Interviewer: What is the target?

Designer: A LysR family transcriptional regulator from Clavibacter, possibly just one domain of it. The site is a mostly helical surface with hydrophobic and charged patches. Structures and binding effects alike are computed here, not measured.

Interviewer: The target sequence is MKISHQRHFVVAAEVLHLPKAADQLGISRAKLASSIRAIEEHYGRAVFDPQSTETRLTKTGRLAYEEALEELAKPSTPPEAPKPPAGGKAKASKGQGRAPVVKGQPKPYKRTQGR

The starting 94-residue minibinder is SHESEEERRRRIRVLARHAARHFNVGKRILEEGGPEAIDNAEFFLELLERVLRELERAGARREAERARRMVKELKKLIEEAKRRKRAREAAASQ

The two are predicted to dock like this:
């Protein structure tokens, strides 16, 4: 669960209308839905009542909201994690390929290029 | 659907509580400092500004005016923090 997920969720929990929250955040509805799923995955329970036609927080959703605000208020909130948890998607783009690929430095290759 | 007056008053109370909280937390973040302080405080300013718009939409004139003053003060504190950060970075460049 990333800080960006918590930021998205806090807005959704205050707006209580997911399309409007996505618009106010400047992100797609799919991106907001993905963030909400990440929050729900972290808590193991739904944060919005799936049985309601209106967007309503569950008890877990209210807890997640309060905890998100506390986390976001910490003096040294960690940056978005660069570590790929597994997905192999967003982190891959950030991880710059293989973990060992790091050699990209000059690394070994000055010679090839120079010959 | 049309919101009853009782529902509107309850919503205004919730909004006012959120505004005060986001303002106070934003101030605390800047007072404590840290590498993410400005970015985190700016997020709380965004939350506060959104709550302000909801207060205005609800016709809560007094609460909106109070929230507007909070927005102005938090913006000022954020700008001061940004100036201090730039000054530190300039000094570190030697």

How do they meet?

Designer: Through two binder helices. On the first, H18 and H22 meet target E14, R21 pairs with target E66, and V25 and I29 cover target A73. On the second, D39 and N40 engage target R7, F43, F44 and L47 cover target V10, V11, L69 and L72 between them, and R50 pairs with E14.

Interviewer: Each step changes the running best. True or false: with I to W at position 29, predicted binding falls.

Designer: True, and sharply. I29 rests against target A73, whereas the variant cannot be placed reliably. Tryptophan is probably too bulky there.

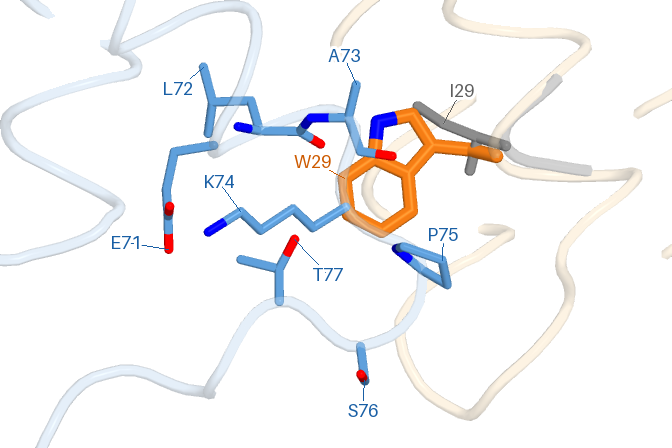
I to W at 29, overlaid on the earlier pose near target A73, with the old side chain gray, the new one orange and target residues blue. Throughout, dashed lines are the polar contacts of just the one model drawn; the description keeps to bonds found in a majority of the models.

Interviewer: Is F to L at position 44 something I'd regret ordering?

Designer: Probably; predicted binding gets far worse. F44 lies against target L69 and L72, and with leucine no dependable pose emerges. Being hydrophobic seems insufficient; the ring's size or shape may matter.

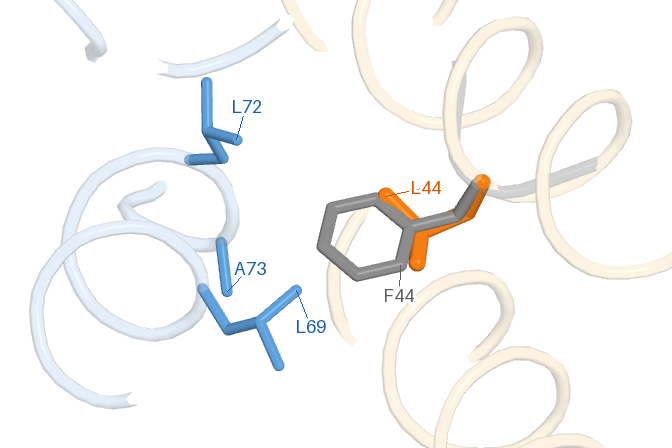
F to L at 44, overlaid on the earlier pose near target L69 and L72.

Interviewer: Do L to F at position 47, R to H at 50 and R to Y at 57 together improve or worsen binding?

Designer: They worsen it, by prediction. L47 covers target V10, and R50 pairs with E14. The variant sits differently: F47 meets target R62, Y65 and E66, H50 only grazes E66, and Y57 finds no lasting partner. No single change can be blamed.

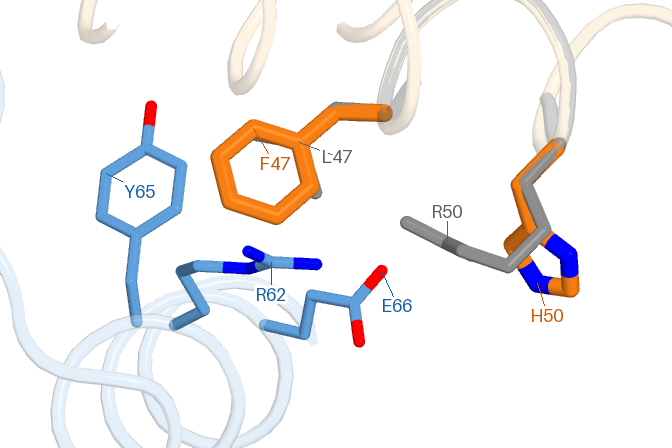
L to F at 47 and R to H at 50 near target R62, Y65 and E66, with the old binder overlaid on the new pose.

Interviewer: True or false: R to Y at position 21, E to A at 36 and D to F at 39 change binding very little.

Designer: False; modelled binding deteriorates badly. Two salt bridges are removed, R21 to target E66 and D39 to target R7, along with E36's faint loop contacts. The variant has no trustworthy placement, and the causes can't be separated.

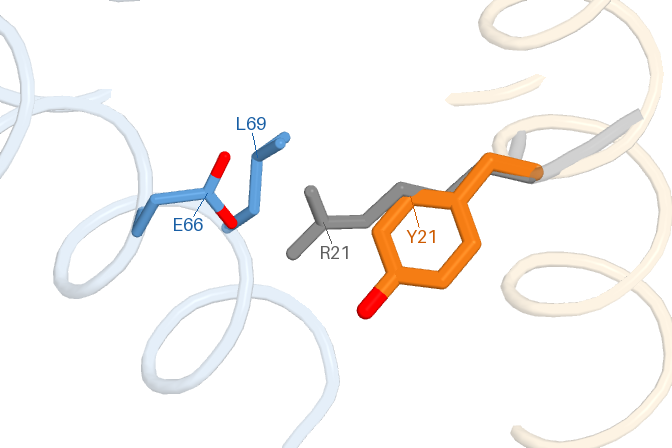
R to Y at 21, overlaid on the earlier pose near target E66 and L69.

Interviewer: With N to K at position 40, F to N at 44 and R to S at 57, does it bind more tightly?

Designer: No; predicted binding is weaker. K40 hydrogen-bonds to target K74's backbone in place of N40's bond to R7. S57 has no lasting contact, and polar N44 lets go of target L69 and L72. I suspect that loss, though it isn't isolated.

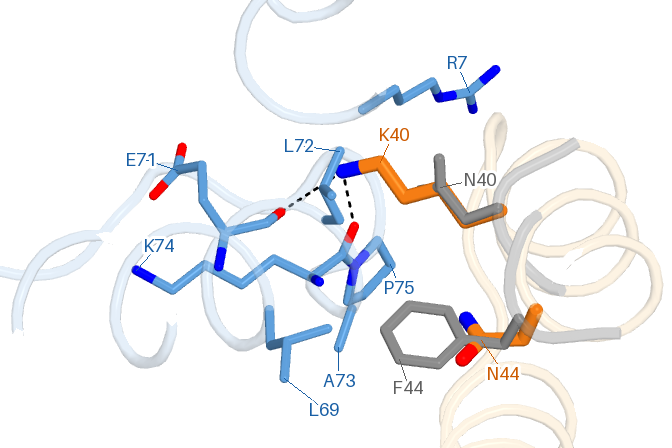
N to K at 40 and F to N at 44 near target R7, L69, L72 and K74.

Interviewer: True or false: with R to D at position 21, it no longer binds as well.

Designer: True, it is predicted to bind far less well. R21 pairs with target E66 and leans on L69, while the variant has no reliable pose. Aspartate is short and would plausibly be repelled by E66.

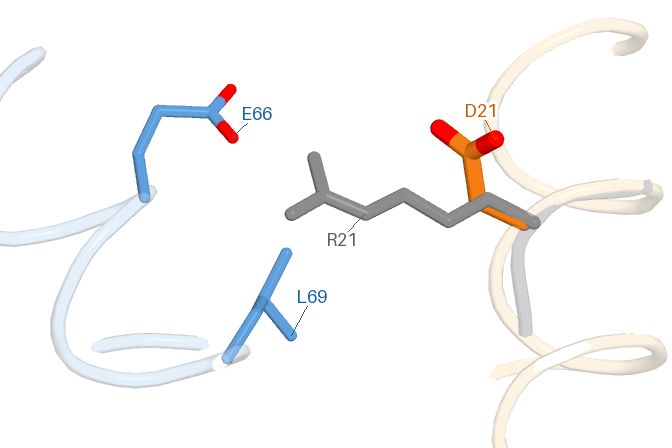
R to D at 21, overlaid on the earlier pose near target E66 and L69.

Interviewer: Would I regret ordering V to I at position 25?

Designer: No, it improves predicted binding and becomes the running best. Both residues touch target A73. The extra methyl may fill space, but the contacts don't show why it helps.

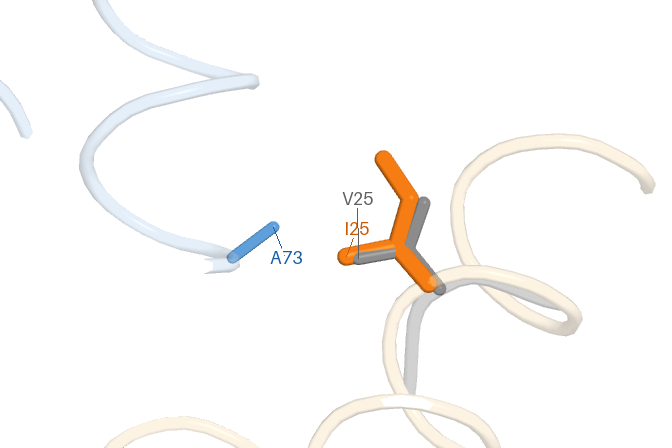
V to I at 25 beside target A73.

Interviewer: Can you tell me whether E to L at position 36 improves or worsens binding?

Designer: It worsens computed binding. The pose shifts, and this binder loop residue moves from target T77 to S76. Leucine may be a poor match for those polar neighbours.

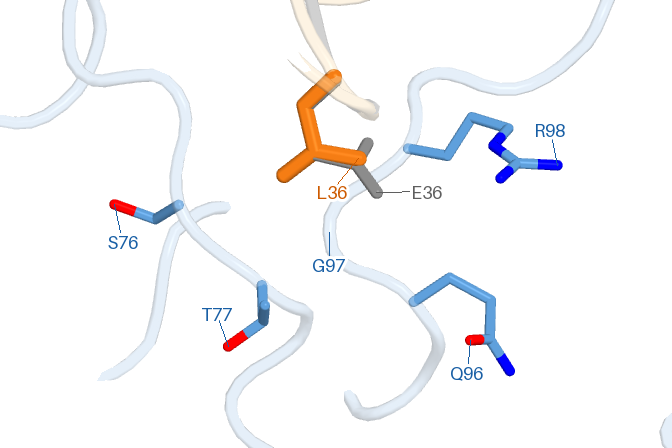
E to L at 36 near target S76 and T77, with the old binder overlaid on the new pose.

Interviewer: True or false: N to Q at position 40 changes binding very little.

Designer: False; predicted binding improves, so this is the new running best. N40 hydrogen-bonds to target R7, whereas Q40 bonds to target K74's backbone, perhaps thanks to its longer reach. The pose shifts, and I25 loses most of its contact with A73.

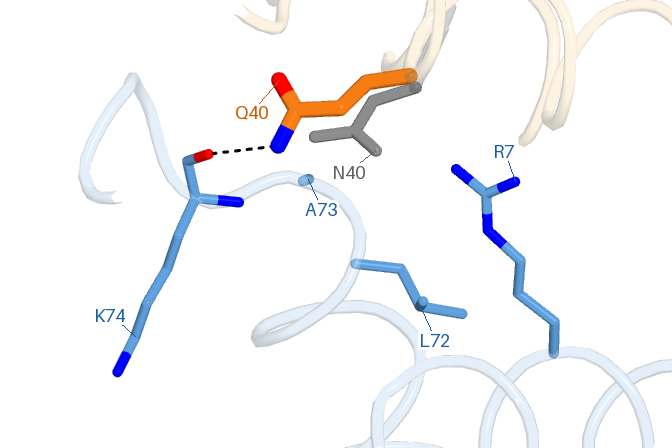
N to Q at 40 near target R7, L72 and K74.

Interviewer: Does H to Y at position 18 bind more tightly?

Designer: No, modelled binding is essentially unchanged, so H18 stays. Tyrosine keeps the contact with target E14 and adds Y65, while a shift brings F44 onto target A73. More contact needn't mean a better design.

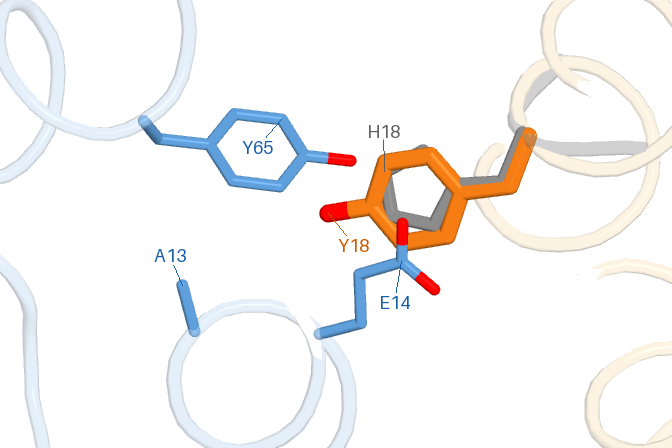
H to Y at 18 near target E14 and Y65, with the old binder overlaid on the new pose.

Interviewer: True or false: with H to R at position 18, I to V at 25 and E to F at 46, it binds less well.

Designer: False; it is predicted to bind better, and all three carry forward. Where H18 simply touches target E14, R18 adds a salt bridge to it and a hydrogen bond to Y65. V25 regains A73. E46 has no lasting partner, but F46 covers hydrophobic target V11 and L25. As the pose shifts, binder R57 stops crowding the like-charged target K20, though E54 loses its salt bridge there. The credit belongs to the set.

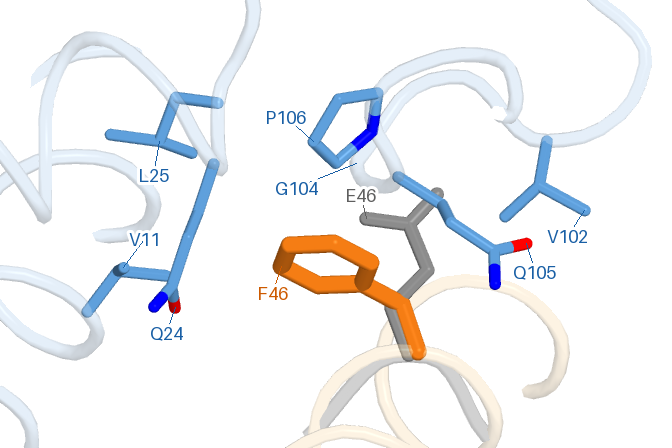
E to F at 46 near target V11 and L25, with the old binder overlaid on the new pose.

Interviewer: Would I regret ordering R to E at position 18, R to K at 21 and E to D at 54?

Designer: Probably; computed binding gets worse. E18 puts a negative charge beside target E14, replacing a salt bridge, which is my main suspect. K21 still pairs with target E66 but leaves L69, and D54 loses a marginal touch on E14.

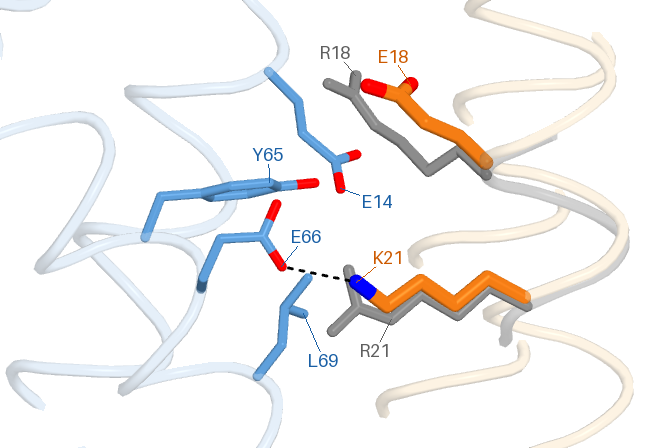
R to E at 18 and R to K at 21 near target E14, Y65, E66 and L69.

Interviewer: Do R to H at position 21, G to Y at 33 and E to W at 42 improve or worsen binding?

Designer: Neither; the prediction looks neutral, and none is kept. H21 holds target L69 without the E66 salt bridge, Y33 picks up target P75, and W42, like E42, has no lasting partner. In the shifted pose, Q40 loses a bond to target L72's backbone but rests against K74. Gains and losses may cancel.

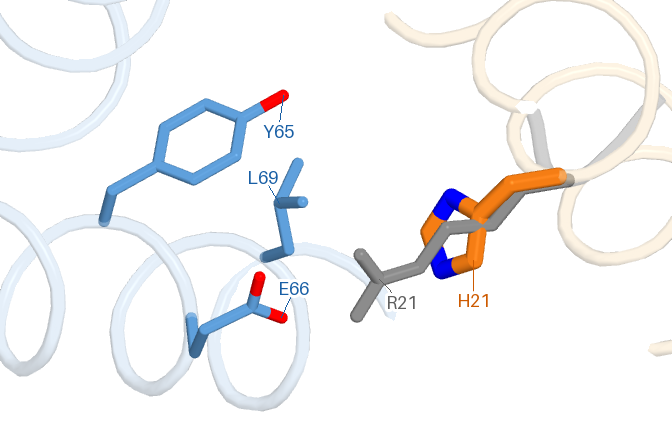
R to H at 21 near target Y65, E66 and L69.

Interviewer: True or false: E to D at position 36 changes binding very little.

Designer: True, as modelled, so E36 stays. It only brushes target P78, while D36 hydrogen-bonds to S76 in a shifted pose. That new bond brings no evident gain.

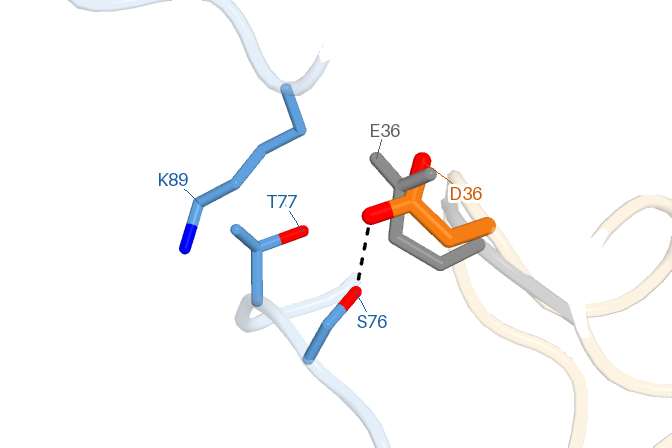
E to D at 36 near target S76 and T77, with the old binder overlaid on the new pose.

Interviewer: Does R to Q at position 50 bind more tightly?

Designer: No, predicted binding is about the same, and R50 stays. Glutamine keeps target Q24 but gives up V15 and the E14 salt bridge. Binder F46 gains Q24 and E54 pairs with target K20 again, which may compensate, although R57 also returns near K20.

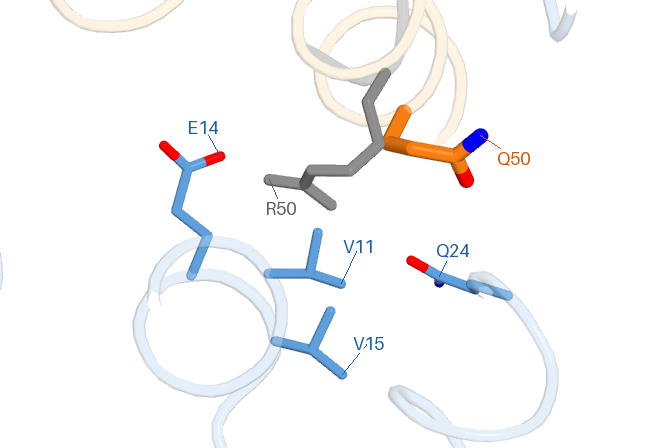
R to Q at 50 near target E14, V15 and Q24.

Interviewer: True or false: with F to G at position 43, L to G at 47 and E to R at 49, it binds less well.

Designer: True, the prediction is weaker. F43 covers target R7, V11 and L72, and L47 covers V10. The glycines only skim the target, in a different pose, and position 49 has no lasting contact either way. Lost hydrophobic bulk and a more flexible helix are both plausible causes.

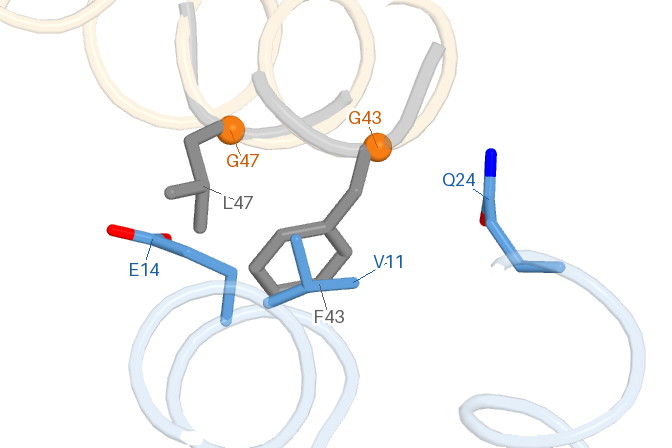
F to G at 43 and L to G at 47 near target V11, E14 and Q24, with the old binder overlaid on the new pose.

Interviewer: Would I regret ordering H to M at position 22, F to E at 46 and R to N at 50?

Designer: Probably; predicted binding gets far worse. M22 keeps target L69 but loses the hydrogen bond to E14. N50 also leaves E14, bonding to Q24 in a shifted pose, and E46 hardly reaches target V11 and L25. Glutamine is tolerated at 50, so I suspect the other changes or their combination.

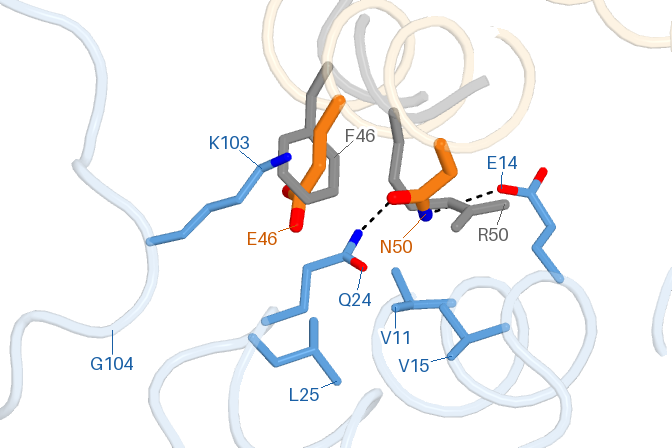
F to E at 46 and R to N at 50 near target V11, E14, Q24 and L25.

Interviewer: Does R to M at position 21 improve or worsen binding?

Designer: Neither; it looks neutral in the prediction, and R21 stays. The pose shifts, and methionine keeps target L69 without pairing with E66. As with histidine, the salt bridge appears dispensable when L69 stays covered.

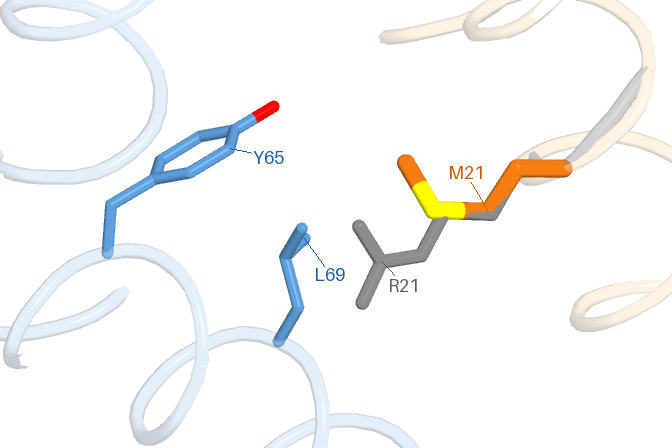
R to M at 21 near target Y65 and L69, with the old binder overlaid on the new pose.

Interviewer: Which design is best overall?

Designer: The one carrying H to R at 18, N to Q at 40 and E to F at 46, with valine back at 25. It is predicted to bind far better than the start, with a confidently modelled interface. Its sequence is SHESEEERRRRIRVLARRAARHFNVGKRILEEGGPEAIDQAEFFLFLLERVLRELERAGARREAERARRMVKELKKLIEEAKRRKRAREAAASQ

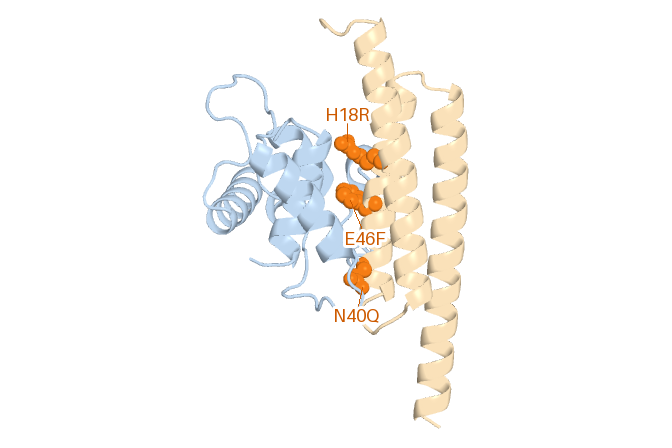
The whole final complex, with the target pale blue, the binder pale orange and side chains that differ from the start as orange spheres.

Interviewer: So what does this target want?

Designer: The predictions favor a hydrophobic core: binder F44 on target L69, L72 and A73, F43 on V11 and L72, F46 on V11 and L25, L47 on V10, and modest aliphatic residues at 25 and 29 over A73. Around it, they favor R18 and H22 bonding to target E14, D39 pairing with R7, and Q40 reaching the backbone of L72 and K74. Several of these are only changed in groups, so their individual worth is uncertain. Position 21 seems to need contact with L69 more than a positive charge, and 50 accepts arginine or glutamine.

They disfavor acidic residues facing target E14 or E66, tryptophan at 29, leucine at 36, and trading the core phenylalanines for smaller or polar side chains.